The starting design is an 85-residue minibinder against a TonB C-terminal domain-containing protein from Xanthomonadaceae.

Target sequence: MRPLLAISFVLAVFMSSADCSPLSSTDRWDGLKDESDRQTSTFRGMLWEREMLLVHNQFWAQVYQACAPEARAAGIGSFKAVATVDRQGKVTEYLVNPNVPALRCFAKQMVGRQYPEPPAAPFYEVYGVTISSE

Starting binder: GYDVEIEFAPPEGATEEVVEKAKEIAKELEEEFAQLPEDADLEEAAVEFLKRVRPSIPFGYGEQLVLDLLHQVVTKIKEEAEANQ

Co-folded model of the target and the binder:
């Protein structure tokens, strides 16, 4: 007669106590930022970023003028964003941080914008935006 | 090392503050590339330089200026090396 060791059930209980908390929007934002840092820390990523900024800087004033008043009225002085860029260079997602309604205008204006084709797809770009008091 | 003449051409949208920061970075870039070993990987050196200075550069025209400087330096060195082959 062999005594049953409850040790194997301790391992099962240990696995069942694993917390499956859903990922927050902040966790997703952080993950995409980390991938953007990796992609733009290559020479090919750096060259693409240069070409992308030539395009971005041509349209940014229009986005800012459309969206900055609402953000300013909400007391937002700055925010960061990460865009997902597809194989054709199209912005398919624009995640703002902080994730607040006053910044959704920026996401709406940025999704659909066209950049040059990136060196890998999906490609991720981090933006730093300052909202002036005026 | 390489003695690269940097051509500095700020876009009209860049503020004086952004332009002055980019000028400081341009001097650092010239000094660093002047000290590179002859066998250095220029593309890797450019990426490592960008990683070091990127936190101090505002997004938009500031990044554009710095990326233009890096592209210019790497391109000029590579062109000079090809011309001497």
């Amino acid at each position: 007669m062999r005594p049953l060791l409850a040790i194997s059930f301790v391992l099962a209980v240990f696995m069942s106590s694993a917390d499956c908390s859903p990922l927050s929007s902040t966790d997703r934002w952080d993950g995409l930022k980390d991938e953007s840092d990796r992609q733009t820390s290559t020479f090919r990523g750096m060259l693409w970023e240069r070409e992308m900024l030539l395009v971005h800087n041509q349209f940014w004033a229009q986005v800012y003028q459309a969206c900055a008043p609402e953000a300013r009225a909400a007391g937002i002085g700055s925010f960061k964003a990460v865009a997902t860029v597809d194989r054709q260079g199209k912005v398919t997602e624009y995640l703002v941080n902080p994730n607040v309604p006053a910044l959704r205008c920026f996401a709406k204006q940025m999704v659909g914008r066209q950049y040059p084709e990136p060196p890998a797809a999906p490609f991720y770009e981090v933006y730093g935006v300052t909202i002036s008091s005026e | 090392g390489y003695d690269v003449e940097i051509e500095f051409a700020p876009p009209e949208g860049a503020t004086e503050e952004v332009v002055e920061k980019a000028k400081e970075i341009a001097k650092e870039l010239e000094e660093e590339f002047a000290q590179l070993p002859e066998d250095a990987d220029l593309e890797e050196a450019a990426v490592e330089f960008l990683k070091r200075v990127r936190p101090s550069i505002p997004f938009g025209y500031g990044e554009q200026l710095v990326l233009d400087l890096l592209h210019q330096v790497v391109t000029k060195i590579k062109e000079e090396a090809e011309a001497n082959q």

The binder sits on a largely helical stretch of the target through its second and third helices and the loop between them. Its Glu43, Ala46, Val47 and Val74 surround target Phe43, while its Leu50, Leu67 and Leu70 cover target Met46. Further along, it meets target Glu49, Arg50, Leu53 and Asn57. Every structure here, and every gain, loss or tie, is computed rather than measured.

## Design 1: Leu65 and Asp68

With methionine in place of Leu65 and serine in place of Asp68, the binder is predicted to associate about as readily as the starting design, which remains the baseline. Neither residue at 65 touches the target steadily. At 68, a salt bridge to target Arg50 becomes a hydrogen bond, apparently an adequate substitute.

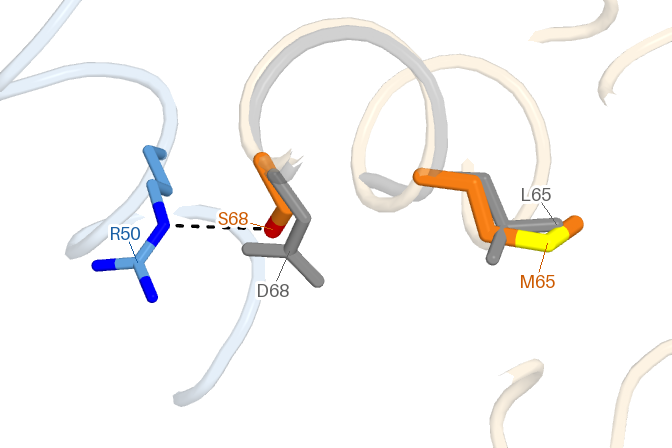
Serine in place of Asp68 and methionine in place of Leu65, with old side chains gray, new ones orange and target Arg50 blue. Only one of the repeated predictions is pictured each time, with dashes for its possible hydrogen bonds; only those that persist from model to model count as bonds in the text.

## Design 2: Asp68 and Leu70

Versus the baseline, glutamine in place of Asp68 with phenylalanine in place of Leu70 is predicted to bind far worse. No reliable pose emerges. An aromatic ring may be too bulky where Leu70 meets target Met46, but the glutamine could also contribute.

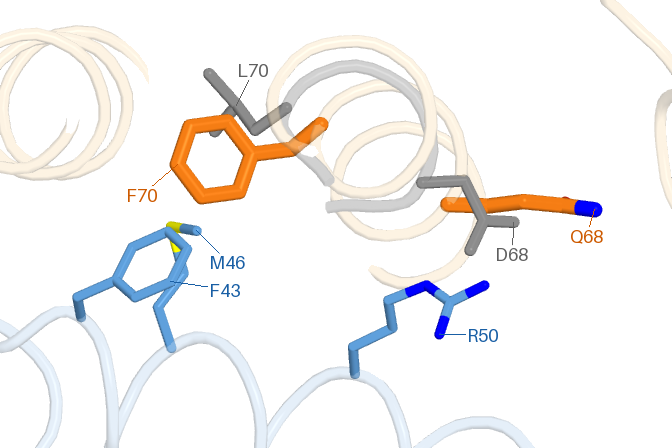
Phenylalanine at 70 and glutamine at 68, overlaid on the baseline pose with target Phe43, Met46 and Arg50.

## Design 3: Asp68 and His71

The expected effect of serine in place of Asp68 and lysine in place of His71 is much weaker binding. His71 lies against target Leu47 and Arg50, and the variant cannot be placed with confidence. Removing an acid while adding a positive charge beside Arg50 may be more than this baseline tolerates.

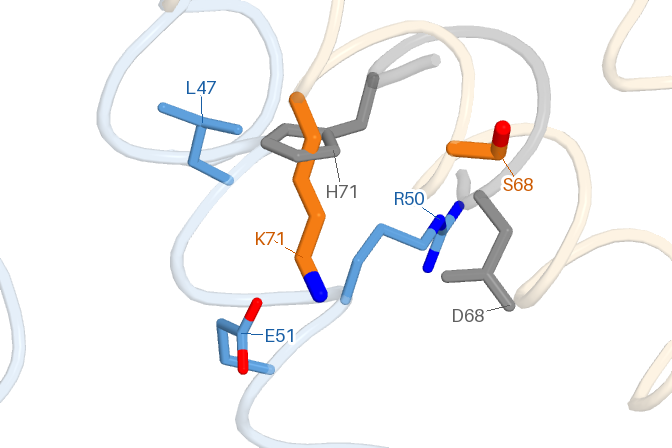
Lysine at 71 and serine at 68, with target Leu47, Arg50 and Glu51.

## Design 4: Leu50 and Leu67

With tryptophan in place of Leu50 and methionine in place of Leu67, the binder is modelled to associate less readily than the baseline. Both positions keep their partners, and the tryptophan adds a hydrogen bond to target Glu49. Polar contacts also appear elsewhere, but binder Ala46 loses target Phe43, so the extra bulk may disturb the hydrophobic fit.

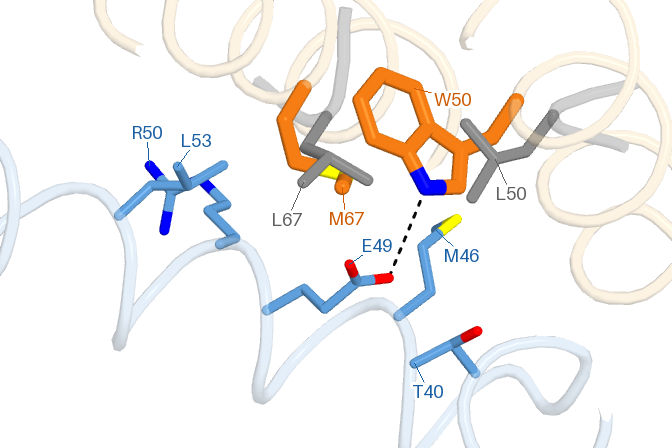
Tryptophan at 50 and methionine at 67, with target Met46, Glu49 and Arg50.

## Design 5: Glu43 and Gly60

Against the baseline, glutamine in place of Glu43 with alanine in place of Gly60 is computed to bind far worse. Glu43 rests on target Phe43, while Gly60 only grazes target Leu53 and Asn57. The loop may need glycine's backbone freedom, though without a trustworthy pose that is a guess.

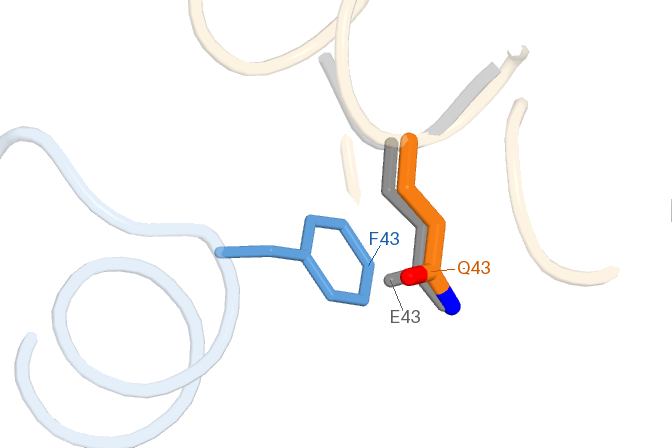
Glutamine at binder position 43, overlaid on the baseline pose with target Phe43.

## Design 6: Glu43 and Ala46

The predicted effect of alanine in place of Glu43 and histidine in place of Ala46 is much weaker binding. Both original residues touch target Phe43 from the second helix, and the variant has no dependable pose. Histidine may crowd the ring, or the glutamate may be missed.

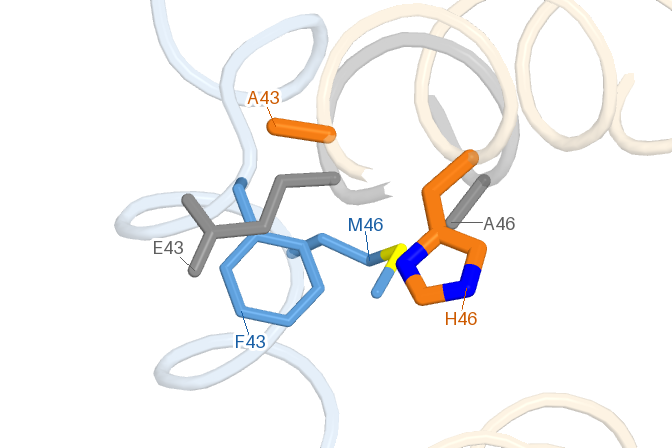
Alanine at 43 and histidine at 46, overlaid on the baseline pose with target Phe43 and Met46.

## Design 7: Val47 and Leu70

With leucine in place of Val47 and methionine in place of Leu70, the binder is expected to associate far less readily than the baseline. Both keep their contacts, and Leu47 also reaches target Met46. Binder Ala46 again loses target Phe43, which suggests that longer side chains pry this patch apart.

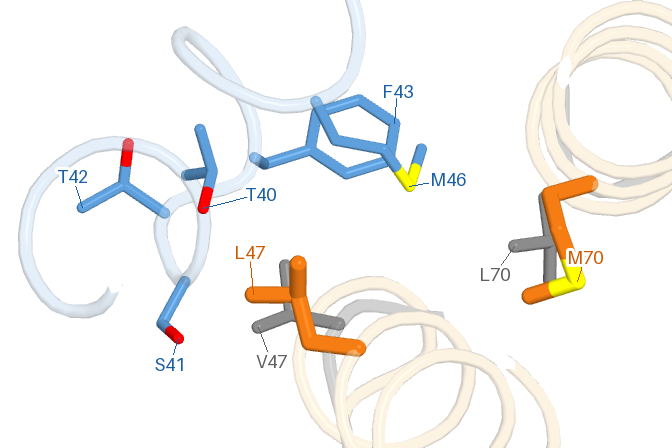
Leucine at 47 and methionine at 70, with target Ser41, Thr42, Phe43 and Met46.

## Design 8: Asp68 and Glu80

Versus the baseline, serine in place of Asp68 with asparagine in place of Glu80 is predicted to bind worse. The salt bridge to target Arg50 goes, and this time the serine only brushes it. Position 80 has no stable target contact either way, so contacts cannot explain any part it plays.

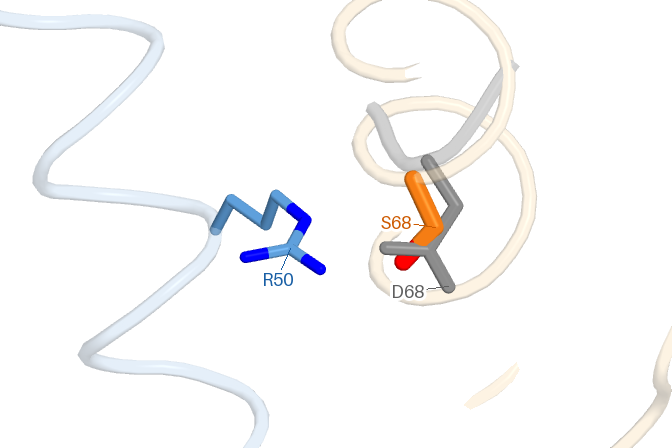
Serine at 68, with target Arg50.

## Design 9: Phe59 and Gln64

The computed effect of valine in place of Phe59 and leucine in place of Gln64 is much weaker binding. From the loop, Phe59 spans target Leu53, His56, Tyr127 and Gly128, whereas valine reaches only Gly128. Leu64 lies against target Leu53 and Leu54 but cannot make glutamine's hydrogen bond to Asn57. Either loss could matter.

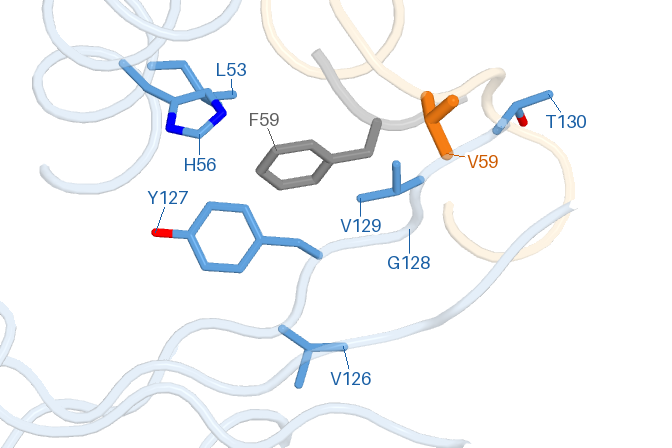
Valine at 59, with target Leu53, His56, Tyr127 and Gly128.

## Design 10: Val47 and Val74

With isoleucine in place of Val47 and alanine in place of Val74, the binder is predicted to associate far less readily than the baseline. Ile47 adds target Met46 and Ala74 still touches target Phe43, so the contacts show no obvious cause. Crowding at 47 or thinner packing at 74 is plausible.

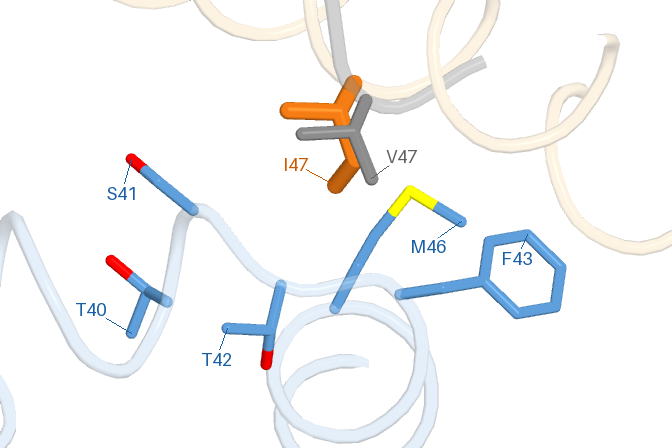
Isoleucine at 47, with target Ser41, Thr42, Phe43 and Met46.

## Design 11: Glu63 and Asp68

Versus the baseline, leucine in place of Glu63 with serine in place of Asp68 is predicted to bind far better. Glu63, early in the third helix, touches target Leu53 but holds its negative charge near target Glu49 and Glu125. Leucine keeps the packing without the repulsion, and binder Phe59 now also contacts Glu125. Ser68 hydrogen-bonds to target Arg50. Since no earlier design with that serine improves, the leucine is probably responsible. Both mutations enter the new baseline.

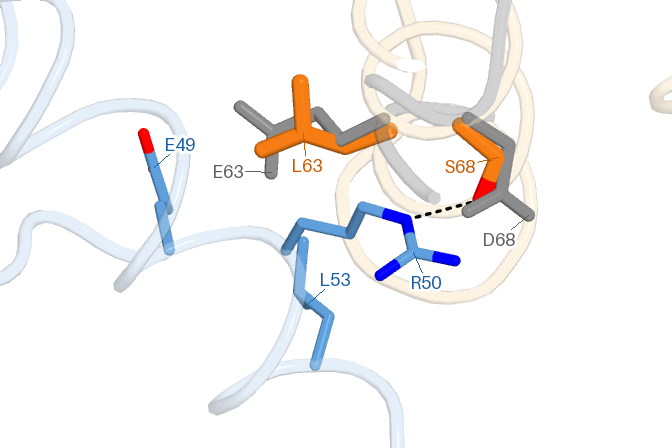
Leucine at 63 and serine at 68, with target Glu49, Arg50 and Leu53.

## Design 12: Glu43 and Leu50

The expected effect of serine in place of Glu43 and methionine in place of Leu50 is weaker binding than the new baseline. They still touch target Phe43 and Met46 respectively, so the contacts leave the drop unexplained.

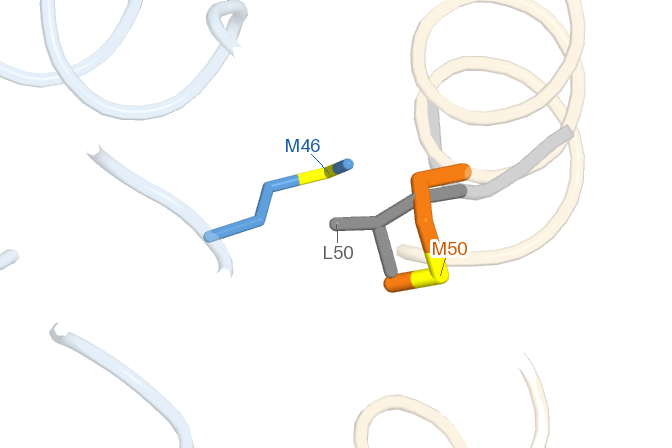
Methionine at 50, with target Met46.

## Design 13: Lys51 and Phe59

With glutamine in place of Lys51 and serine in place of Phe59, the binder is modelled to associate far less readily than the baseline. Gln51 stays against target Ser41 and adds a hydrogen bond to it. Ser59 holds none of the ring's contacts, probably the larger cost, and binder Ser68 loses its bond to target Arg50.

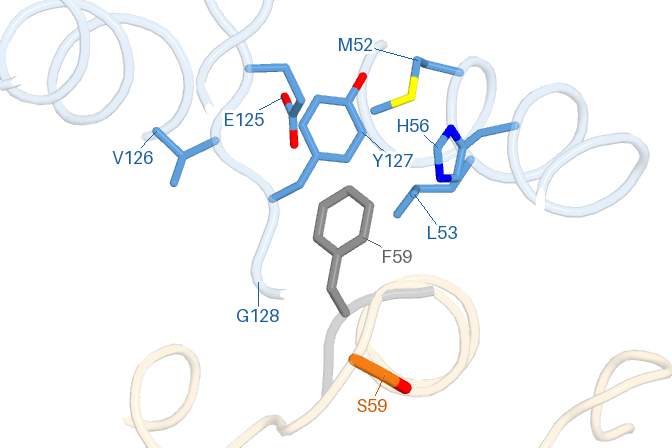
Serine at 59, with target Leu53, His56, Glu125, Tyr127 and Gly128.

## Design 14: Glu43 and Leu63

Against the baseline, asparagine in place of Glu43 with glutamate in place of Leu63 is computed to bind far worse. No convincing pose is found. Returning an acid to the neighbourhood of target Glu49 and Glu125 presumably restores the repulsion, although the mutation beside target Phe43 may share the blame.

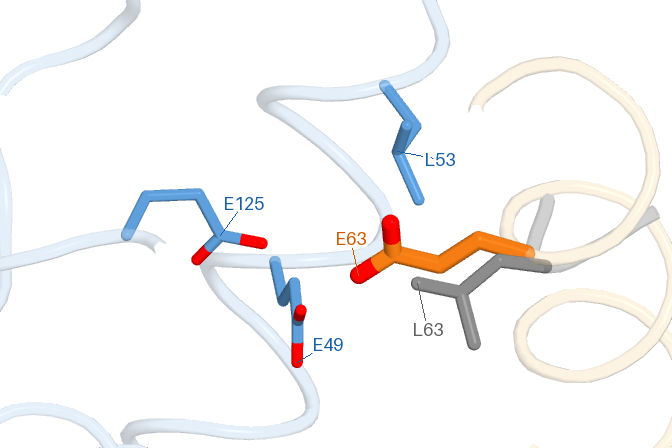
Glutamate at 63, overlaid on the baseline pose with target Glu49, Leu53 and Glu125.

## Design 15: Phe59 and Leu63

The predicted effect of glutamine in place of Phe59 and methionine in place of Leu63 is much weaker binding. Met63 still meets target Leu53, but Gln59 retains only target Gly128. This again suggests that a broad ring is needed to bridge the target's helix and strand.

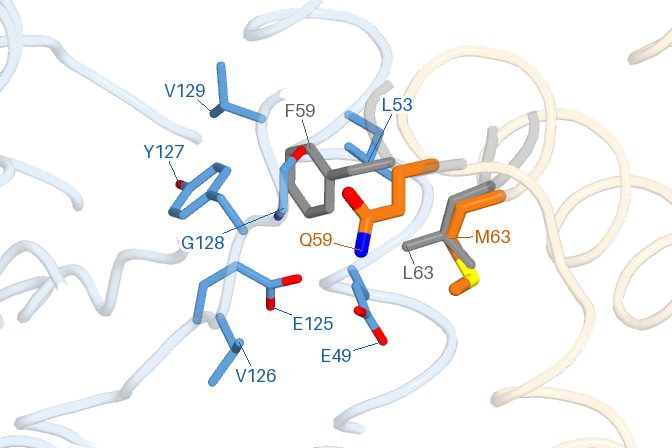
Glutamine at 59 and methionine at 63, with target Leu53, Glu125, Tyr127 and Gly128.

## Design 16: Lys51 and Arg54

With isoleucine in place of Lys51 and glutamate in place of Arg54, the binder is expected to associate far less readily than the baseline. Lys51 touches target Ser41, and Arg54 forms a salt bridge with target Glu49. The variant's pose is uncertain, but reversing that charge would likely turn attraction into repulsion.

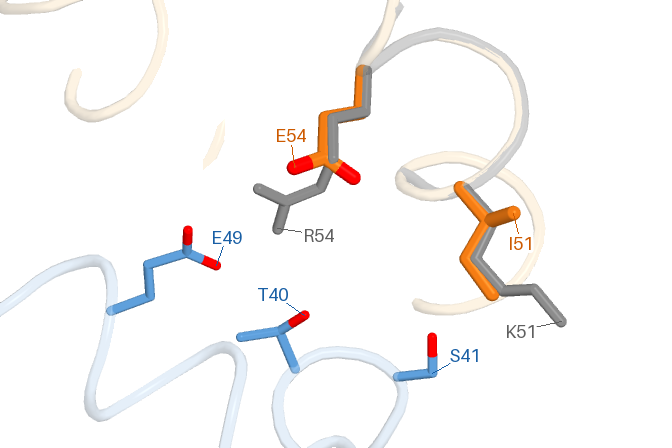
Glutamate at 54 and isoleucine at 51, overlaid on the baseline pose with target Thr40, Ser41 and Glu49.

## Design 17: Leu65 and His71

Versus the baseline, methionine in place of Leu65 with lysine in place of His71 is predicted to bind better, and both are kept. Lys71 preserves the packing against target Leu47 and Arg50 and gains a salt bridge to target Glu51, which seems to outweigh the like charge of Arg50. Met65 makes no steady contact, so lysine is the likelier contributor. Design 3 fares badly with the same Ser68 and Lys71, suggesting that the benefit depends on context, most plausibly on Leu63.

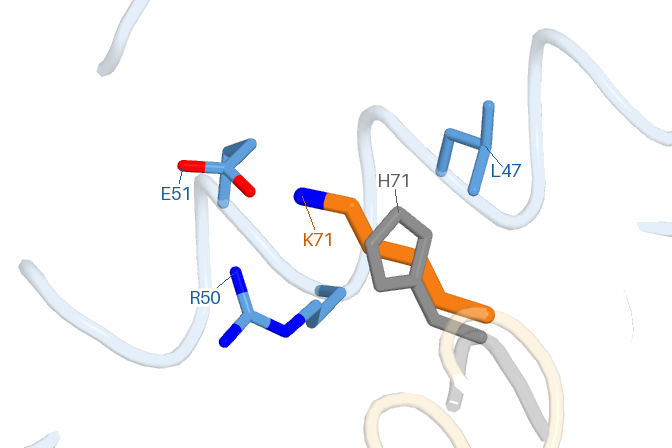
Lysine at 71, with target Leu47, Arg50 and Glu51.

The best design overall is design 17, which carries Leu63, Met65, Ser68 and Lys71. It has a confidently modelled interface and is predicted to bind far better than the start.

Final binder: GYDVEIEFAPPEGATEEVVEKAKEIAKELEEEFAQLPEDADLEEAAVEFLKRVRPSIPFGYGLQMVLSLLKQVVTKIKEEAEANQ

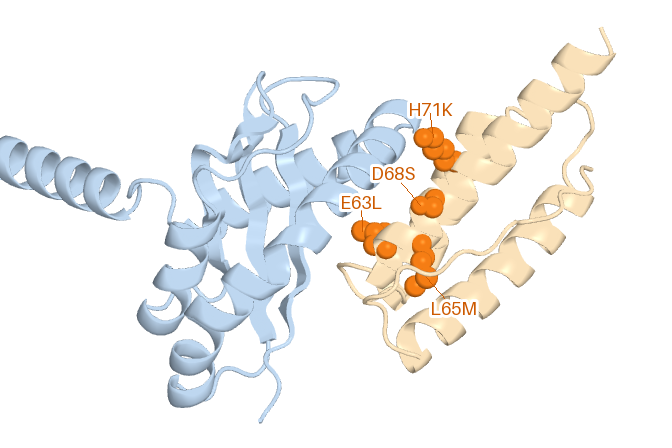
The final complex, with the target pale blue, the binder pale orange and the mutated side chains as orange spheres.

Against this target, the predictions favor a binder that respects the charges along the target's helix. That means leucine at 63 near target Glu49 and Glu125, arginine at 54 to pair with Glu49 and, with Leu63 present, lysine at 71 to reach target Glu51. Serine or aspartate at 68 can serve target Arg50. They also favor keeping the binder's aromatic Phe59, its neighbour Gly60, and Gln64 for the hydrogen bond to target Asn57.

Around target Phe43 and Met46, the preferred binder residues are the original ones: Glu43, small Ala46, valines at 47 and 74, and leucines at 50, 67 and 70. Because the mutations come in pairs, these individual preferences are inferences. The predictions argue against an acid at 54 or 63, a small or polar residue at 59, and extra bulk in the hydrophobic patch, even when it adds contacts.